# A minibinder for a strand edge and nearby loop of a Bruchini protein

The binder covers an exposed strand near the target's N-terminus, a proline-rich loop, and a few charged residues beside them. The target is a Single domain-containing protein from Bruchini, and the sequence shown may be one domain of it. All structures here are modelled, and every effect on binding is a prediction drawn from them.

Target: MGAFVYLLFILATVHFSTAYQEIIPNDPKVNNDPQYHCNTNEKGIGGLANNQTIRIKGDCAEATCKDDKQIIITGCSPVGPPPGCTVLPGDMKKPFPECCFIIACA

Starting binder: GGLQLLETIKKKDTLYEFYQEDNTLYVLVYKRDKDGEFRLDKIFLFPGPPEEFEYMIDQFIKKFVN

This is the structural model for those sequences.
């Protein structure tokens, strides 16, 4: 009982970072296919339909095309571990935000 | 309040301005265009308490600048 409860308490103190946002403007010169609402040459995105979300290749982040044609990148916020905590690497095979690094405390 | 400039970094054709407003760190990224003028390219928003901003700037530099 005590060890199991203590282990659950430790797991409950694992905190995910808040997400950061990167705002990329639409570049209509990239593509003129009418199925795409947002377009960019950045990060291998290309074209996105309105409200479409995709995973960024090689990064723990997603890109979403907004109705106002802004492209919002959401990724893992780079926060530091408090004293007594450490940074554990994430798993890039998992979807965002589960691929983000984890702050683990003793 | 308003945006308070914390730091500026210039690397080749890219200029980075770091601003604080309340509990958000903003990074404005400018690129030099064909005319040689810096023009706003993108914006980053990092939510968090101000005491974390110095660490966030350092990590931003490692991930996005270098």
């Amino acid at each position: 009982m005590g060890a199991f409860v203590y282990l659950l308490f430790i797991l409950a103190t694992v905190h995910f970072s808040t997400a950061y946002q990167e705002i990329i403007p639409n570049d209509p010169k990239v593509n003129n296919d009418p199925q795409y609402h947002c377009n960019t040459n950045e990060k291998g995105i290309g074209g996105l339909a309105n409200n479409q979300t995709i995973r960024i290749k090689g990064d723990c982040a997603e890109a979403t095309c907004k109705d106002d044609k802004q492209i919002i990148i959401t990724g893992c916020s780079p926060v530091g571990p408090p004293p007594g905590c450490t940074v554990l690497p994430g798993d890039m095979k998992k979807p965002f935000p589960e691929c983000c690094f984890i702050i683990a405390c003793a | 309040g308003g945006l308070q400039l914390l730091e500026t970094i210039k690397k080749k054709d890219t200029l980075y301005e770091f601003y604080q407003e309340d509990n958000t760190l903003y990074v404005l990224v400018y690129k030099r265009d064909k005319d040689g003028e810096f023009r706003l390219d993108k914006i980053f928003l990092f939510p968090g308490p101000p005491e974390e901003f110095e660490y966030m700037i350092d990590q931003f530099i490692k991930k996005f600048v270098n």

The 66-residue binder lays its fourth strand along the target's strand, while its helix faces the loop. Each step changes the running best and is compared with it.

## The strand's aromatic residues

Step 1, F46S, is expected to reduce affinity greatly. Binder Phe46 rests against target Tyr20 and Pro78, spanning the strand and the loop. With serine, no reliable pose emerges, probably because a small polar group cannot cover this nonpolar patch.

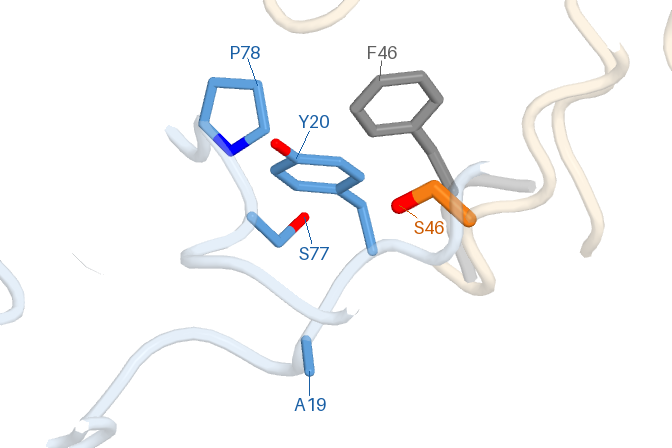
F46S laid onto the earlier design's pose near target Tyr20 and Pro78, with the old side chain gray, the new one orange and target residues blue. Throughout, dashed lines are the polar contacts of just the one model drawn; the text follows the consensus of the predictions, so the two can differ.

Step 2 combines F46L with E52I, and predicted binding is weaker. Leucine keeps position 46 nonpolar but lacks the flat ring, while isoleucine replaces a helix glutamate that grazes target Val79 and Gly80. The binder's placement becomes uncertain, and neither change can be blamed alone.

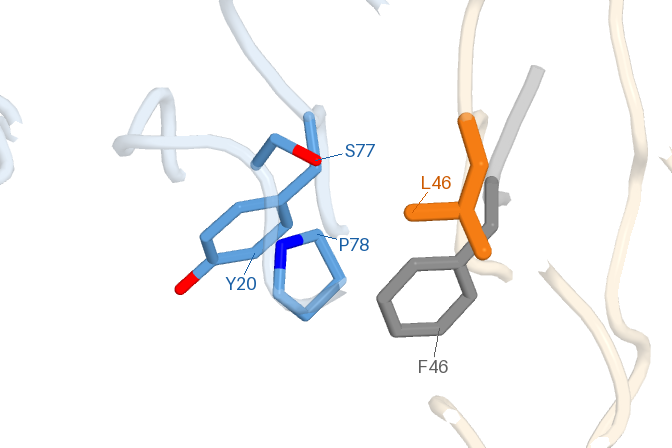
F46L beside target Tyr20, Ser77 and Pro78.

With I43R and F44N in step 3, the modelled interface deteriorates sharply. Binder Ile43 hydrogen-bonds to target Ile23, backbone to backbone, and Phe44 lies against target Tyr20 and Glu22. The variant has no dependable pose. Making both positions polar plausibly costs nonpolar contact and loosens the strand pairing.

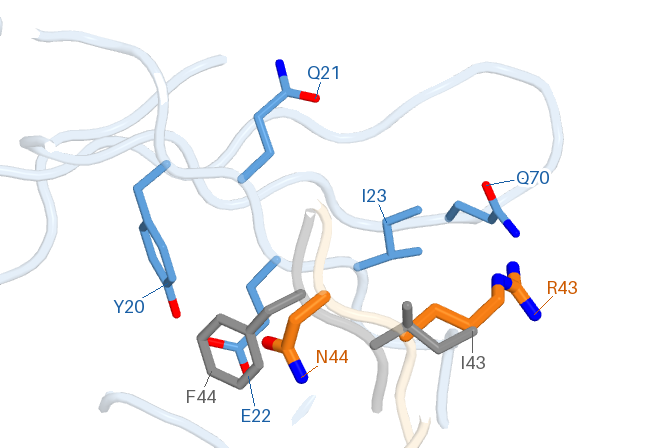
I43R and F44N along target Tyr20 to Ile23.

Step 4, F46W with K63E, is predicted to be strongly deleterious. Tryptophan enlarges the ring facing target Tyr20 and Pro78, and glutamate reverses the helix charge that forms a salt bridge with target Asp59. Crowding, repulsion or both could explain why the binder no longer docks convincingly.

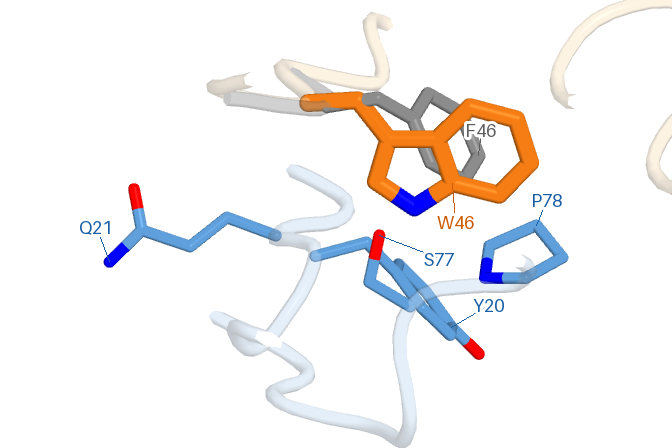
F46W laid onto the earlier design's pose near target Tyr20 and Pro78.

## The helix and the proline-rich loop

Y55S in step 5 makes the modelled interaction weaker. Binder Tyr55 covers target Pro78, Val79 and Gly80, a stretch with little side-chain polarity that suits a broad ring. Serine is presumably too short to reach across it, and the pose becomes unreliable.

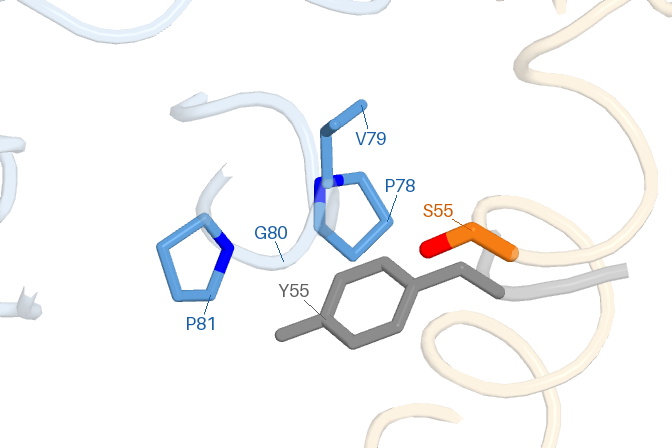
Y55S beside target Pro78 to Pro81.

Step 6, E52Q, is expected to enhance affinity. The binder's glutamate only brushes target Val79 and Gly80, whereas glutamine hydrogen-bonds to the Gly80 backbone. An amide can donate a hydrogen bond, which a charged carboxylate cannot, and it costs less to remove from water. Gln52 is carried forward.

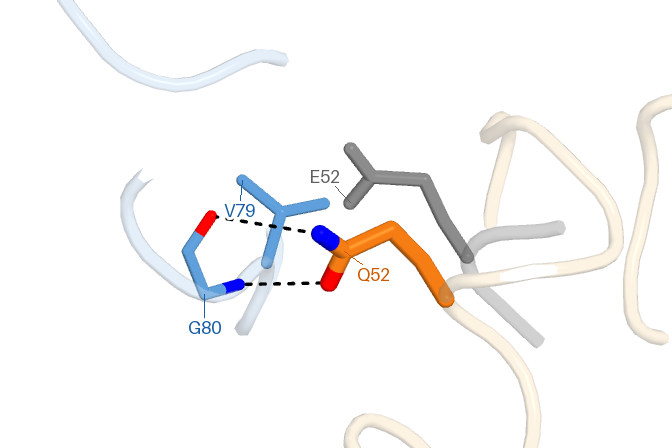
E52Q beside target Val79 and Gly80.

After G48I in step 7, predicted binding is much weaker. Binder Gly48 sits in the loop following the fourth strand and has no persistent target contact, so lost contacts do not explain the uncertain pose. The loop may need backbone angles or clearance that glycine allows and isoleucine does not.

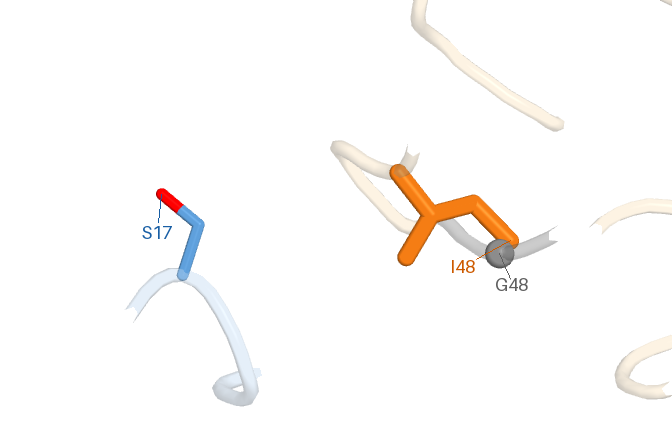
G48I near target Ser17.

Step 8 pairs Q52E with K63V, and the modelled interface deteriorates severely. The changes remove the side chains that bond to target Gly80 and Asp59, and no trustworthy pose remains. This variant differs from the starting binder only at position 63, which suggests that Lys63 and its salt bridge help hold the pose.

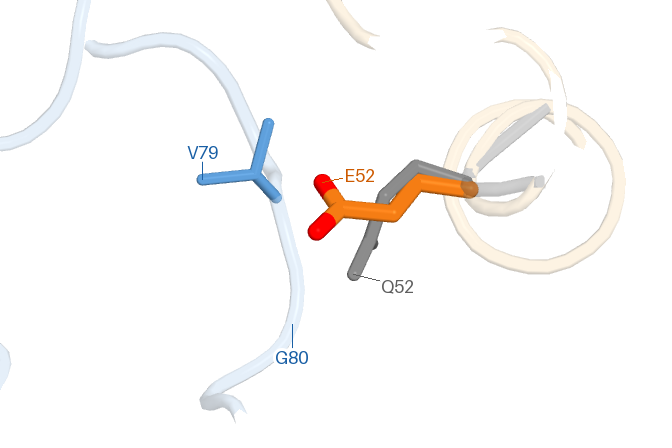
Q52E laid onto the earlier design's pose near target Val79 and Gly80.

## The binder's terminus and the end of its strand

N66Q, in step 9, is predicted to be neutral. Neither amide makes lasting contact with the target from the binder's C-terminus, and the running best keeps Asn66.

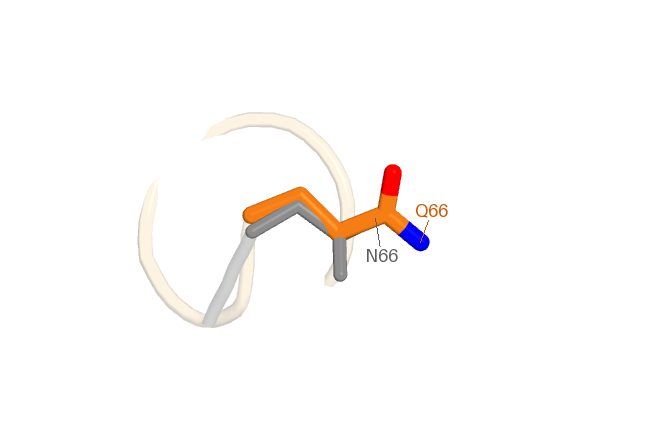
N66Q, with no target residue close enough to be drawn.

In step 10, P47V is expected to reduce affinity substantially. Binder Pro47 ends the fourth strand and only skims target Thr18, Ala19, Tyr20 and Ser77. Such light contacts do not readily explain why valine leaves the docking in doubt. A side chain branched next to the backbone may fit this corner poorly.

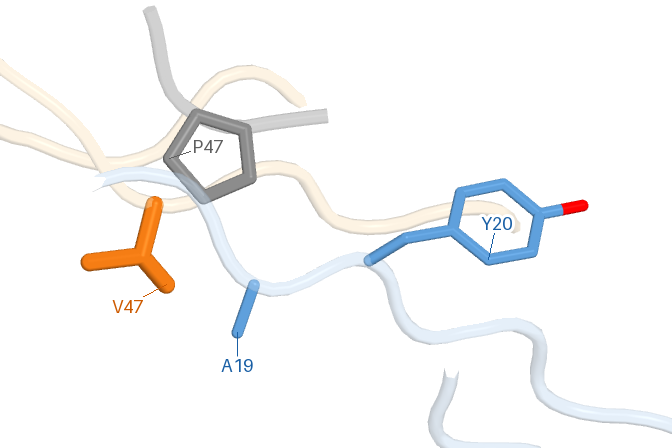
P47V beside target Ala19 and Tyr20.

## The paired strands and their charged flank

Step 11 introduces I43V and L45I, and the modelled interface improves. The binder's backbone hydrogen bonds persist, from position 43 to target Ile23 and from position 45 to target Gln21, although Ile45 gives up leucine's contact with Ile23. No new contact explains the gain. Valine and isoleucine both favor strand geometry, so the pair may steady the binding edge. Both are kept.

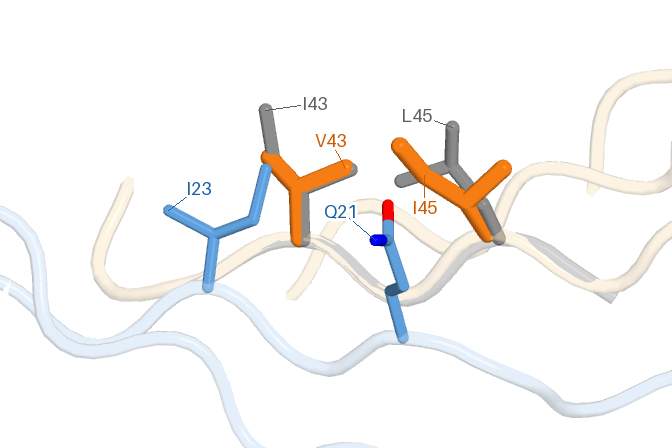
I43V and L45I opposite target Gln21 and Ile23.

With K42R in step 12, predicted binding is much stronger. Binder Lys42 lies against target Glu22 and forms salt bridges with target Glu22 and Glu42. Arginine retains these and extends to target Ile24 and Pro25, while an unfavorable approach of binder Asp41 to target Glu42 disappears. Its longer reach and flat guanidinium group appear to suit this mixed acidic and nonpolar surface, despite the like charge of target Lys43 nearby. Arg42 joins the running best.

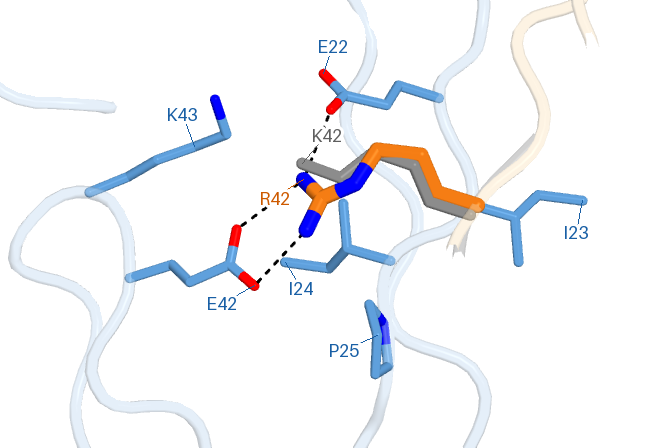
K42R among target Glu22, Ile24, Pro25, Glu42 and Lys43.

## The interface periphery

Step 13, E21K with G48I, is predicted to be deleterious. Neither binder position, in the second strand or the loop, holds a target contact before or after. The pose survives this time, and binder Val43 gains contact with target Ile23, but binder Arg42 leaves target Pro25 and binder Gln52 loses its bond to target Gly80. The result agrees with the earlier G48I step, although E21K may contribute.

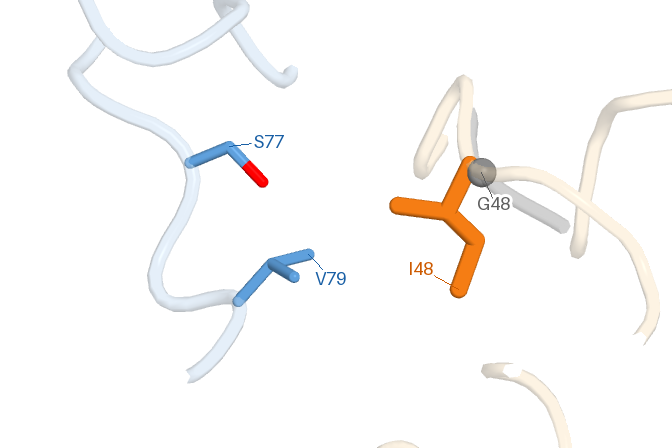
G48I near target Ser77 and Val79.

For L40Y with V65I in step 14, the modelled interaction gets stronger. Binder position 40 in the fourth strand and position 65 in the helix remain without stable target contacts, but binder Val43 now nestles against target Ile23. The benefit is probably indirect and cannot be assigned to either change. Both are carried forward.

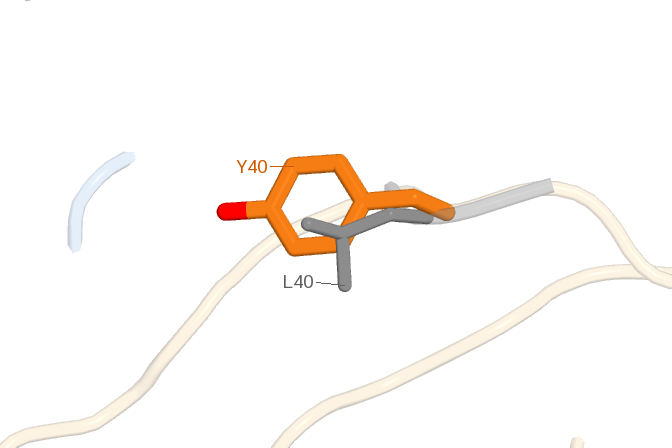
L40Y, with no target residue close enough to be drawn.

Step 15, P47M with Q59Y, leaves predicted binding essentially unchanged. Binder Met47 still grazes target Thr18 and Ser77, and binder Tyr59 meets target Pro78 as glutamine did. Binder Tyr55 gains contact with target Pro81, while binder Met56 loses contact with target Val79. Proline at 47 therefore seems replaceable, at least in this pairing, but neither change is kept.

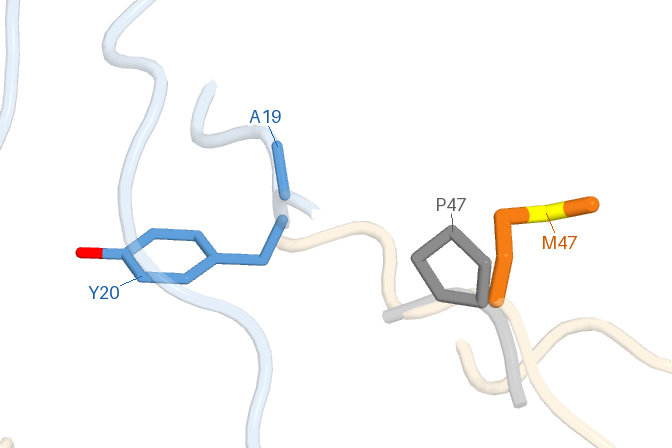
P47M beside target Ala19 and Tyr20.

## The acidic patch

R42K in step 16 is expected to reduce affinity. Lysine preserves the salt bridges with target Glu22 and Glu42 but does not reach target Ile24 or Pro25, and binder Asp41 again approaches target Glu42. This mirrors step 12 and indicates that positive charge alone does not account for arginine's advantage. Arg42 stays.

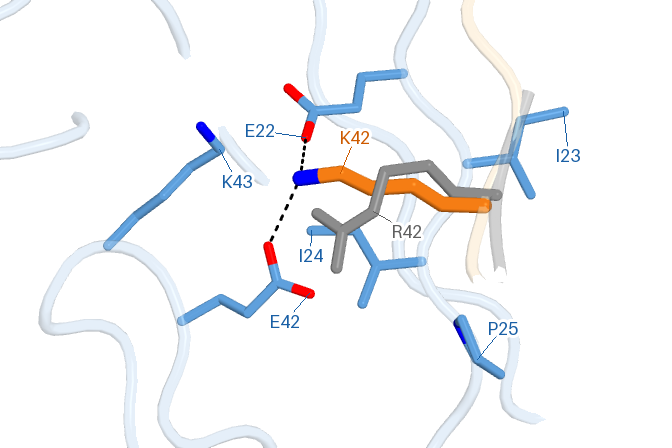
R42K among target Glu22, Ile24, Pro25, Glu42 and Lys43.

## What the target wants

The best design comes from step 14 and carries L40Y, K42R, I43V, L45I, E52Q and V65I. Its interface is modelled with confidence, and its predicted binding is much stronger than that of the starting binder.

Final binder: GGLQLLETIKKKDTLYEFYQEDNTLYVLVYKRDKDGEFRYDRVFIFPGPPEQFEYMIDQFIKKFIN

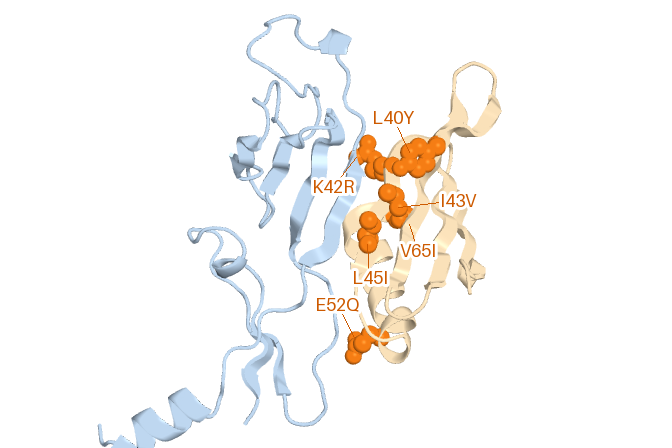
The whole final complex, with the target pale blue, the binder pale orange and side chains that differ from the start as orange spheres.

The predictions favor a binder strand that pairs with target Gln21 and Ile23, using valine at 43 and isoleucine at 45, which are supported only as a pair. Binder position 42 does best with arginine, which bridges target Glu22 and Glu42 while covering Ile24 and Pro25. Binder Phe44, Phe46 and Phe64 surround target Tyr20, with Phe46 also reaching Pro78, although Phe64 is untested.

On the binder's helix, the predictions favor a broad ring at 55 over target Pro78 to Gly80, a neutral hydrogen-bond donor at 52 for the Gly80 backbone, and lysine at 63 opposite target Asp59. Binder Met56 and Gln59 complete the cover of the loop. Tyr40 and Ile65 together appear to help indirectly.

The models argue against serine at binder position 46 or 55, valine at 47, isoleucine at 48 and loss of the positive charge at 63. Polar residues at 43 and 44, and leucine or tryptophan at 46, also fare poorly, though each is tested only alongside another change.